# Substitutions in an antibody Fv against a rubrerythrin domain

The target is a bacterial protein containing a rubrerythrin diiron-binding domain. The site is mostly helical and rich in acidic side chains, mixed with leucines and arginines, and has an N-terminal loop at its edge.

Target sequence: MSHQRNEPLDWNTMSIEDVLLLAIEDEEQARDYYRHAAGLTGNAHTRATLLRLSEMEQGHADQLRAELQELQMQKELETGIAD

Starting Fv: VH: QVQLQQSDAELVKPGASVKISCKASGYNFTKRGMHWVKQKPEQGLEWIGYIWPYFGFTKYNEKFKGKATLTADKSSSTAYMQLNSLTSEDSAVYFCKMGLLKYWGQGTTLTVSS VL: DIVMTQSQKFMSTSLGNRVSVTCKASQNIRGLIAWFQQKPGQSPKTLIYSASLRASGVPDRFTGSGSGTDFTLTINNVQSEDLAEYFCQQDYDTPWTFGGGTKLEIK

A model of the two together, with the target as the first chain:
Amino acid sequence: MSHQRNEPLDWNTMSIEDVLLLAIEDEEQARDYYRHAAGLTGNAHTRATLLRLSEMEQGHADQLRAELQELQMQKELETGIAD
Amino acid sequence: QVQLQQSDAELVKPGASVKISCKASGYNFTKRGMHWVKQKPEQGLEWIGYIWPYFGFTKYNEKFKGKATLTADKSSSTAYMQLNSLTSEDSAVYFCKMGLLKYWGQGTTLTVSS
Amino acid sequence: DIVMTQSQKFMSTSLGNRVSVTCKASQNIRGLIAWFQQKPGQSPKTLIYSASLRASGVPDRFTGSGSGTDFTLTINNVQSEDLAEYFCQQDYDTPWTFGGGTKLEIK
Repeated sequence: MSHQRNEPLDWNTMSIEDVLLLAIEDEEQARDYYRHAAGLTGNAHTRATLLRLSEMEQGHADQLRAELQELQMQKELETGIAD
Repeated sequence: QVQLQQSDAELVKPGASVKISCKASGYNFTKRGMHWVKQKPEQGLEWIGYIWPYFGFTKYNEKFKGKATLTADKSSSTAYMQLNSLTSEDSAVYFCKMGLLKYWGQGTTLTVSS
Repeated sequence: DIVMTQSQKFMSTSLGNRVSVTCKASQNIRGLIAWFQQKPGQSPKTLIYSASLRASGVPDRFTGSGSGTDFTLTINNVQSEDLAEYFCQQDYDTPWTFGGGTKLEIK
């Protein structure tokens, strides 16, 4: 039962785009989780730390999405769409 | 080899509740968010929310808070969506989806009929 | 919520032609748009993500373009199997939202 949950993705079939999407999702899930946790604590220092962690994860997701956008711009130029 | 297998179509009466399942295989179920999407033929597609099974963390579209409850059973790699207080507006096809990646469940048709 | 508008509900074309499906976002979504194909009775199939990146297994006759608020899915050399409905979706901000769809008919 549990062995199927731990089986890794077949990395040989993953494109660079798939890897970036996977990473983006991980960062955005972490961002959401830290934001949620910040809303549950009454300790001001803990809340501030959780919000900073959430913003850090948002920053990582933004950087990864920019890498995806850069990749798509390069592919458009290489395919000669402007012709 | 990622597969998302959803439970069979449901026919239910108004006011009842239903629990739709989505069994995942071919990846680490607990690490990845499972999203749910509602589709009505004339009203299109709506994002319901997601669950991150490792923590049981959920995030909902405000429109579906109180209507939908997302849960996961890590030991069976199965995500669930419970819909409460059913009306004819809840009749739709419901899909599970693996986040931003291309993997969709086959859909579960819910018919709410008096 | 970010509104995604597909102004053409229906389009008709002939085999071998080029067709463009448009989608407009109510705000700048920084290219964070996906395109889906859905055939009757089937789940959606992802064609394009991040405005122009084809999903694996998608023919290169499908191309995505656009930026800011205006996006286009172009189908070159339309084939009979392209008879479907096409949806855009933004994944810039929650709730994720979808366009109303464009049904493509092939004469």

All structures and binding outcomes here come from computational prediction, not measurement. Numbering runs sequentially along each chain, and binder residues are marked heavy or light. Each step modifies the template, meaning the best design so far.

## Step 1: heavy Phe29His/light Ala51Asn

Neither heavy Phe29 in CDR-H1 nor light Ala51 in CDR-L2 touches the target consistently. The pair is predicted to be strongly deleterious and is dropped. No reliable binding pose emerges. Either residue might support its loop's shape, but their effects cannot be separated.

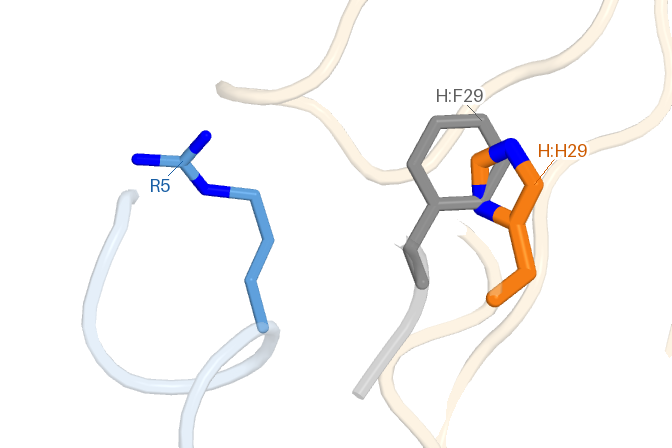
Heavy Phe29His overlaid on the template pose near target Arg5, with the old side chain gray, the new one orange and the target blue. The close-ups each come from a single predicted structure, whose polar contacts are dashed; the discussion ignores those that don't recur across predictions.

## Step 2: heavy Arg32Glu/light Leu53Asn

Heavy Arg32 in CDR-H1 lies against target Leu22 and forms a salt bridge with Asp26. Light Leu53 in CDR-L2 contacts target Glu17, Leu68 and Gln72. The calculation strongly disfavors the pair, so the template stays. The Fv cannot be placed with confidence. A carboxylate facing an acidic patch is a plausible cause, as is the loss of nonpolar contact from the light chain.

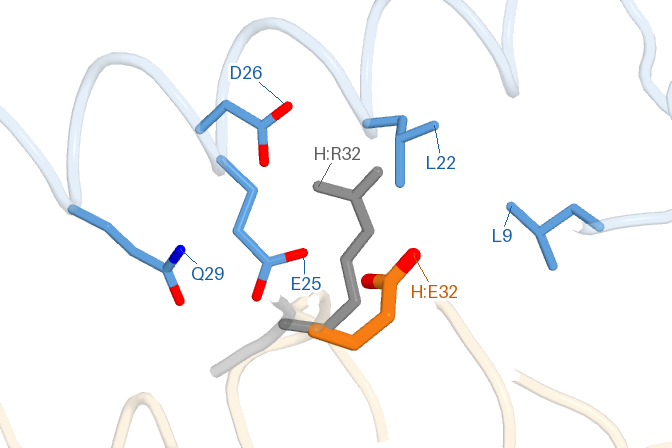
Heavy Arg32Glu overlaid on the template pose, with target Leu22, Glu25, Asp26 and Gln29.

## Step 3: heavy Tyr50Phe

Heavy Tyr50 in CDR-H2 rests on target Gln29 and hydrogen bonds to Asp32. Removing its hydroxyl is predicted to be highly deleterious, and tyrosine is retained. The variant has no dependable pose. Since the ring is preserved, the hydrogen bond is probably an important anchor.

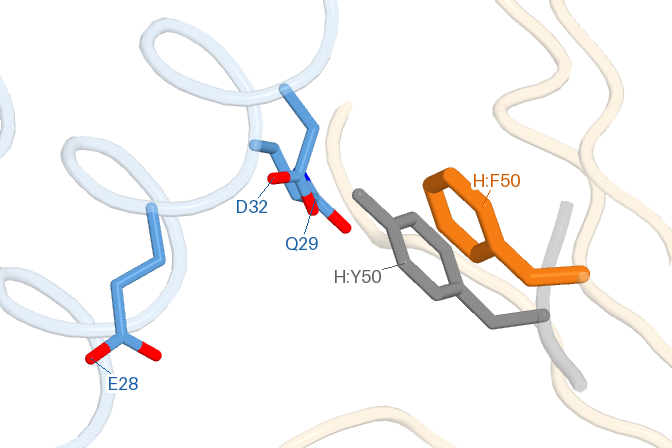
Heavy Tyr50Phe beside target Glu28, Gln29 and Asp32.

## Step 4: heavy Arg32Met/Phe55Leu

Heavy Arg32 pairs with target Asp26 and touches Leu22, while heavy Phe55 in CDR-H2 meets target Tyr33. This combination is disfavored and set aside. Again the pose is uncertain. Both replacements tried for heavy Arg32 remove its positive charge, which suggests that the salt bridge matters, although neither is tested alone.

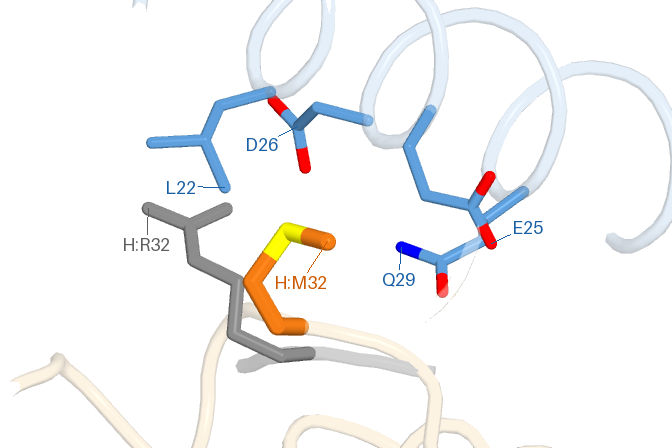
Heavy Arg32Met among target Leu22, Glu25, Asp26 and Gln29.

## Step 5: heavy Lys59His/light Leu32Gly

Heavy Lys59 in CDR-H2 forms a salt bridge with target Asp32 but also sits near the positive Arg31 and Arg35. Light Leu32 in CDR-L1 leans on target Arg65. The pair is predicted to be beneficial and becomes the template.

Heavy His59 still touches target Asp32, without the salt bridge or the close like charges, and light Gly32 only grazes target Arg65. Target Glu25 gains a salt bridge from heavy Arg32 and a hydrogen bond from the heavy Gly33 backbone, while heavy Trp52 and Phe55 lose contact with target Tyr33. Reduced repulsion or extra room may let the Fv settle differently, but neither substitution can take sole credit.

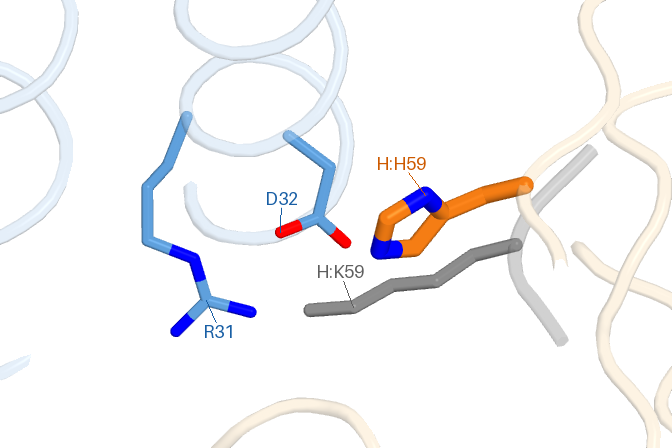
Heavy Lys59His next to target Arg31 and Asp32.

## Step 6: heavy Trp52Tyr

Heavy Trp52 in CDR-H2 lies against target Gln29. Tyrosine is predicted to be neutral, leaving the template unchanged. It keeps that contact, although the heavy Gly33 backbone loses its hydrogen bond to the same glutamine. A smaller aromatic ring appears sufficient.

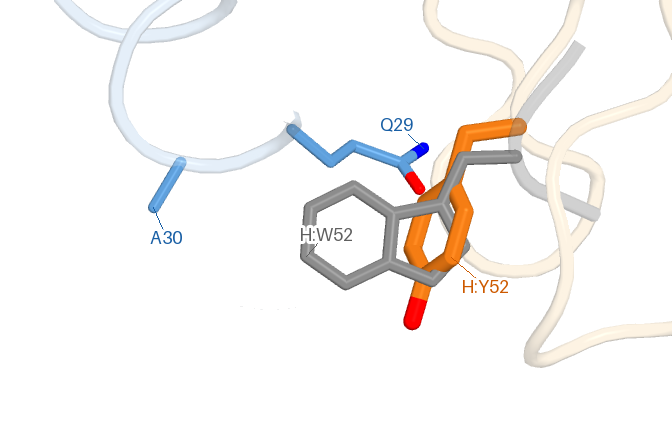
Heavy Trp52Tyr with target Gln29 and Ala30.

## Step 7: heavy Asn28His

Heavy Asn28 in CDR-H1 brushes Glu7 and Pro8 in the target's N-terminal loop. The calculation is indifferent to histidine, so asparagine stays. The new ring rests on target Pro8, but this peripheral contact seems to add little.

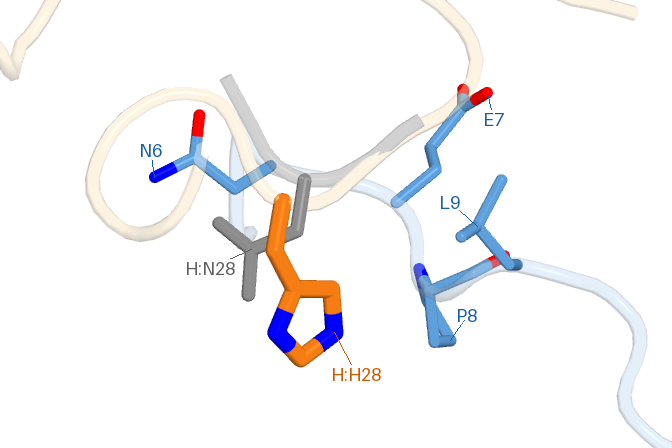
Heavy Asn28His alongside target Asn6, Glu7, Pro8 and Leu9.

## Step 8: heavy Leu100Pro

Heavy Leu100 in CDR-H3 contacts target Leu21, Ile24 and Glu25. Proline is favored by the calculation and enters the template. It touches target Leu21, Leu22 and Glu25, and heavy Trp52 now reaches that glutamate too, while the hydrogen bond from heavy Gly33 to target Gln29 disappears. The compact nonpolar ring probably suits the two leucines, and it may also stiffen this short loop.

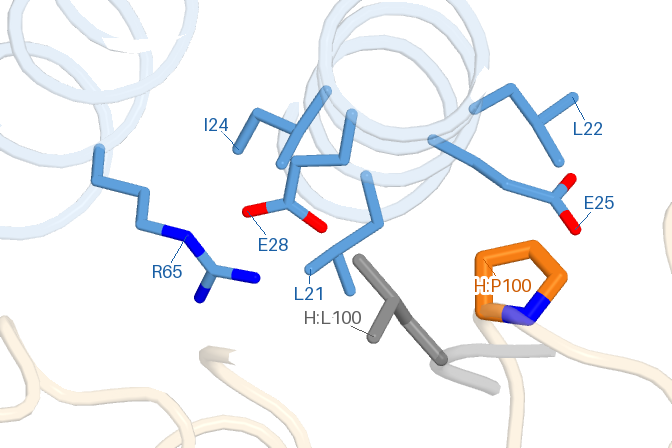
Heavy Leu100Pro facing target Leu21, Leu22, Ile24 and Glu25.

## Step 9: light Leu53Ile/Trp96Tyr

In this template, light Leu53 touches target Glu17 and Gln72, while light Trp96 in CDR-L3 has no consistent target partner. Together the substitutions are predicted to be beneficial, and both are carried forward.

Light Ile53 adds contact with target Leu68, and light Tyr96 hydrogen bonds to target Arg31, although heavy Leu101 slips off target Leu21. The gain could reflect better nonpolar fit, the new hydroxyl, or both.

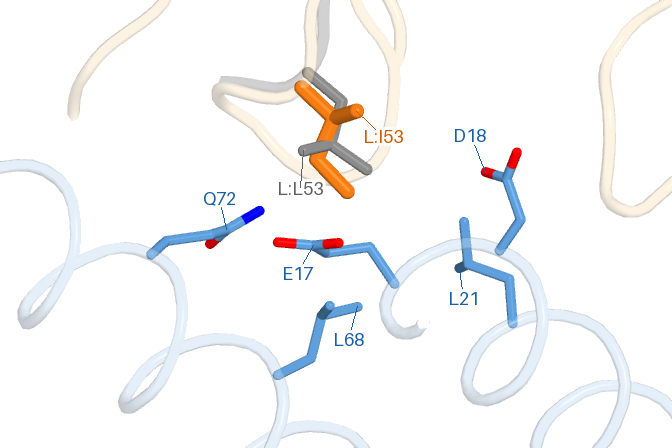
Light Leu53Ile near target Glu17, Leu21, Leu68 and Gln72.

## Step 10: heavy Tyr54Gly

Heavy Tyr54 in CDR-H2 makes no lasting contact with the target. Glycine is predicted to be deleterious and is not adopted. It makes no lasting contact either. Elsewhere, light Tyr92 stops packing against target Asp62, while light Asp91 gains a salt bridge to target Arg65. These mixed changes do not explain the result, though glycine may loosen the loop.

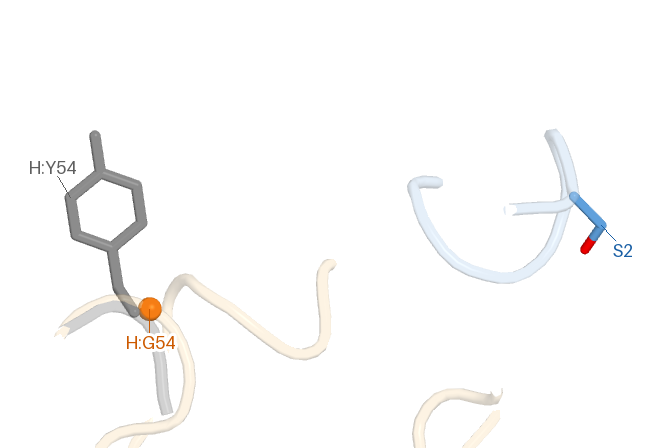
Heavy Tyr54Gly with target Ser2.

## Step 11: heavy Asn28Ser

Heavy Asn28 now skims target Asn6 and Glu7. Serine comes out neutral in the calculation, and the template holds. It packs against target Glu7, and heavy Ser77 gains a hydrogen bond to target Asn6. As with histidine, extra contact with this loop brings no evident predicted benefit.

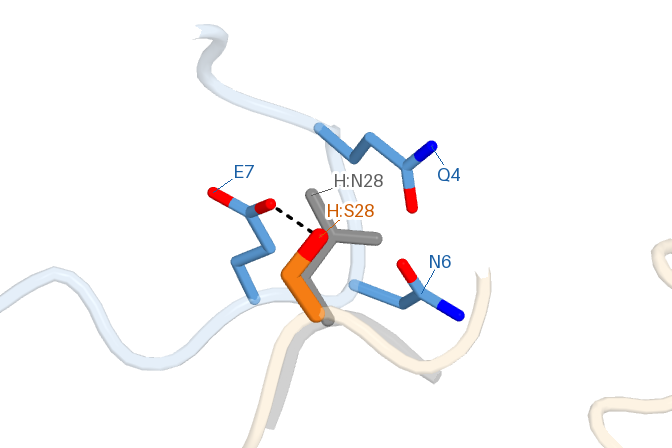
Heavy Asn28Ser beside target Gln4, Asn6 and Glu7.

## Step 12: heavy Tyr54Arg/Phe57Leu

Heavy Tyr54 lacks a regular target partner, whereas its CDR-H2 neighbor heavy Phe57 spans target Asp32, Tyr33 and His36. The calculation disfavors the pair, so both aromatics remain.

Heavy Arg54 finds no stable partner, and heavy Leu57 no longer reaches target Asp32. Leucine may cover this helix less well than a flat ring. However, replacing heavy Tyr54 alone is also disfavored, so either position could be responsible.

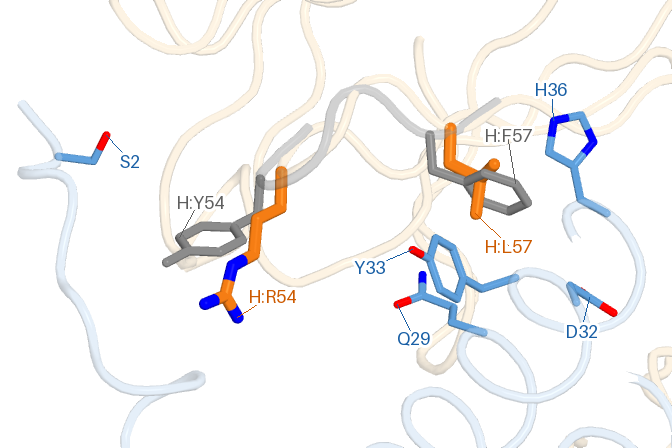
Heavy Tyr54Arg/Phe57Leu with target Gln29, Asp32, Tyr33 and His36.

## Step 13: heavy Thr30Ser

Heavy Thr30 in CDR-H1 does not consistently engage the target. Trimming its methyl group is predicted to be neutral, and the template keeps threonine. Serine is equally uninvolved, suggesting that the methyl matters little.

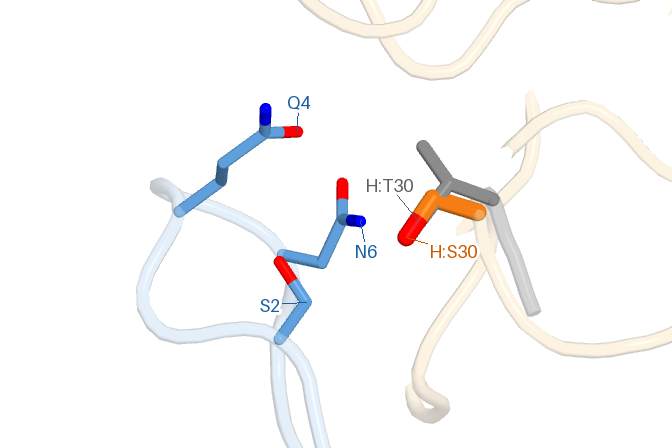
Heavy Thr30Ser near target Ser2, Gln4 and Asn6.

## Step 14: light Asp93Glu

Light Asp93 in CDR-L3 forms salt bridges with target Arg31 and Arg35, close to the like-charged Asp32. Glutamate is strongly disfavored by the calculation and is discarded.

Both bridges vanish, and neighboring light Tyr92 loses its contacts with target Asp62 and Arg65. The charge is unchanged, so geometry is the likely problem: an extra methylene may misplace the carboxylate and disturb the loop.

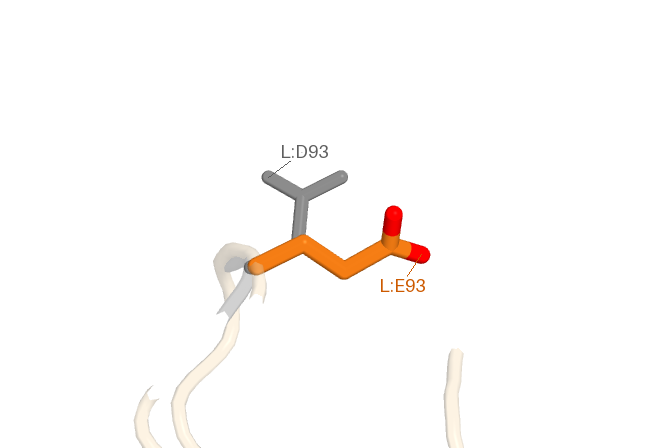
Light Asp93Glu, with the template overlaid on the new pose and no target residue near enough to draw.

## Step 15: light Gly31Ser/Gly32Asn

Both of these CDR-L1 glycines make only glancing contact with target Arg65. The pair is predicted to be neutral and is not carried forward.

The pose shifts, and light Asn32 hydrogen bonds to target Glu28 and Gln58, while light Ser31 remains marginal. Light Arg30 gains a salt bridge to target Glu55 but stops packing against Asp62, and heavy Arg32 loses a hydrogen bond to the target Leu22 backbone. Gains and losses plausibly cancel, and glycine does not seem essential at either position.

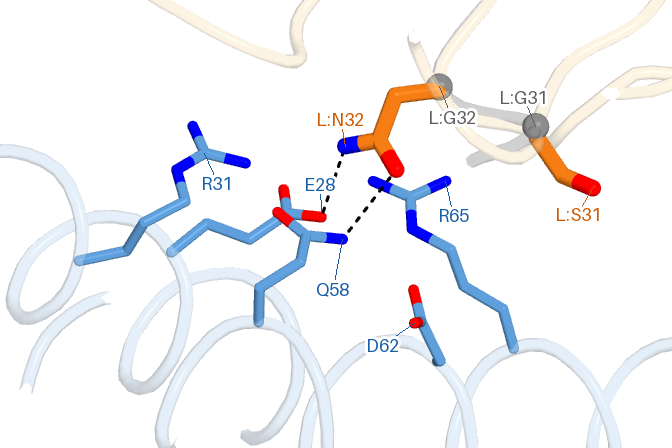
Light Gly31Ser/Gly32Asn, with the template overlaid on the new pose near target Glu28, Gln58, Asp62 and Arg65.

## The resulting design

The best design is the template from step 9, carrying heavy Lys59His/Leu100Pro and light Leu32Gly/Leu53Ile/Trp96Tyr. The calculation strongly favors it over the start, with moderate confidence in its interface.

Final Fv: VH: QVQLQQSDAELVKPGASVKISCKASGYNFTKRGMHWVKQKPEQGLEWIGYIWPYFGFTHYNEKFKGKATLTADKSSSTAYMQLNSLTSEDSAVYFCKMGPLKYWGQGTTLTVSS VL: DIVMTQSQKFMSTSLGNRVSVTCKASQNIRGGIAWFQQKPGQSPKTLIYSASIRASGVPDRFTGSGSGTDFTLTINNVQSEDLAEYFCQQDYDTPYTFGGGTKLEIK

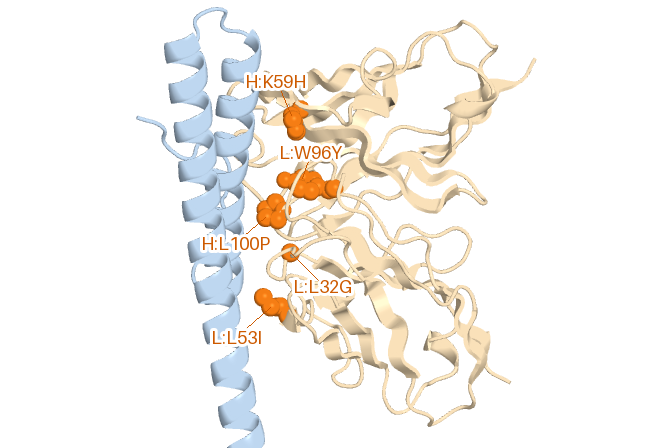
The final complex, with the target pale blue, the binder pale orange and the substituted side chains as orange spheres.

## What this target wants from a binder

The predictions favor matching charge patch by patch. Heavy Arg32 faces target Glu25 and Asp26, while the short carboxylate of light Asp93 meets target Arg31 and Arg35. Around target Asp32, the preferred design has the hydroxyl of heavy Tyr50, the ring of heavy Phe57 and histidine at heavy position 59. Either tryptophan or tyrosine serves at heavy position 52.

Compact nonpolar side chains appear to suit the target's leucines, with heavy Pro100 on target Leu22 and light Ile53 on target Leu68. Light Tyr92 and Tyr96 supply hydrogen bonds to target Asp62 and Arg31. Single substitutions give the clearest support for heavy Tyr50, heavy Pro100 and light Asp93.

The predictions argue against removing the heavy Tyr50 hydroxyl, lengthening light Asp93 or stripping heavy Tyr54 merely because it looks idle. On the evidence of paired substitutions, losing the positive charge at heavy Arg32 is also best avoided.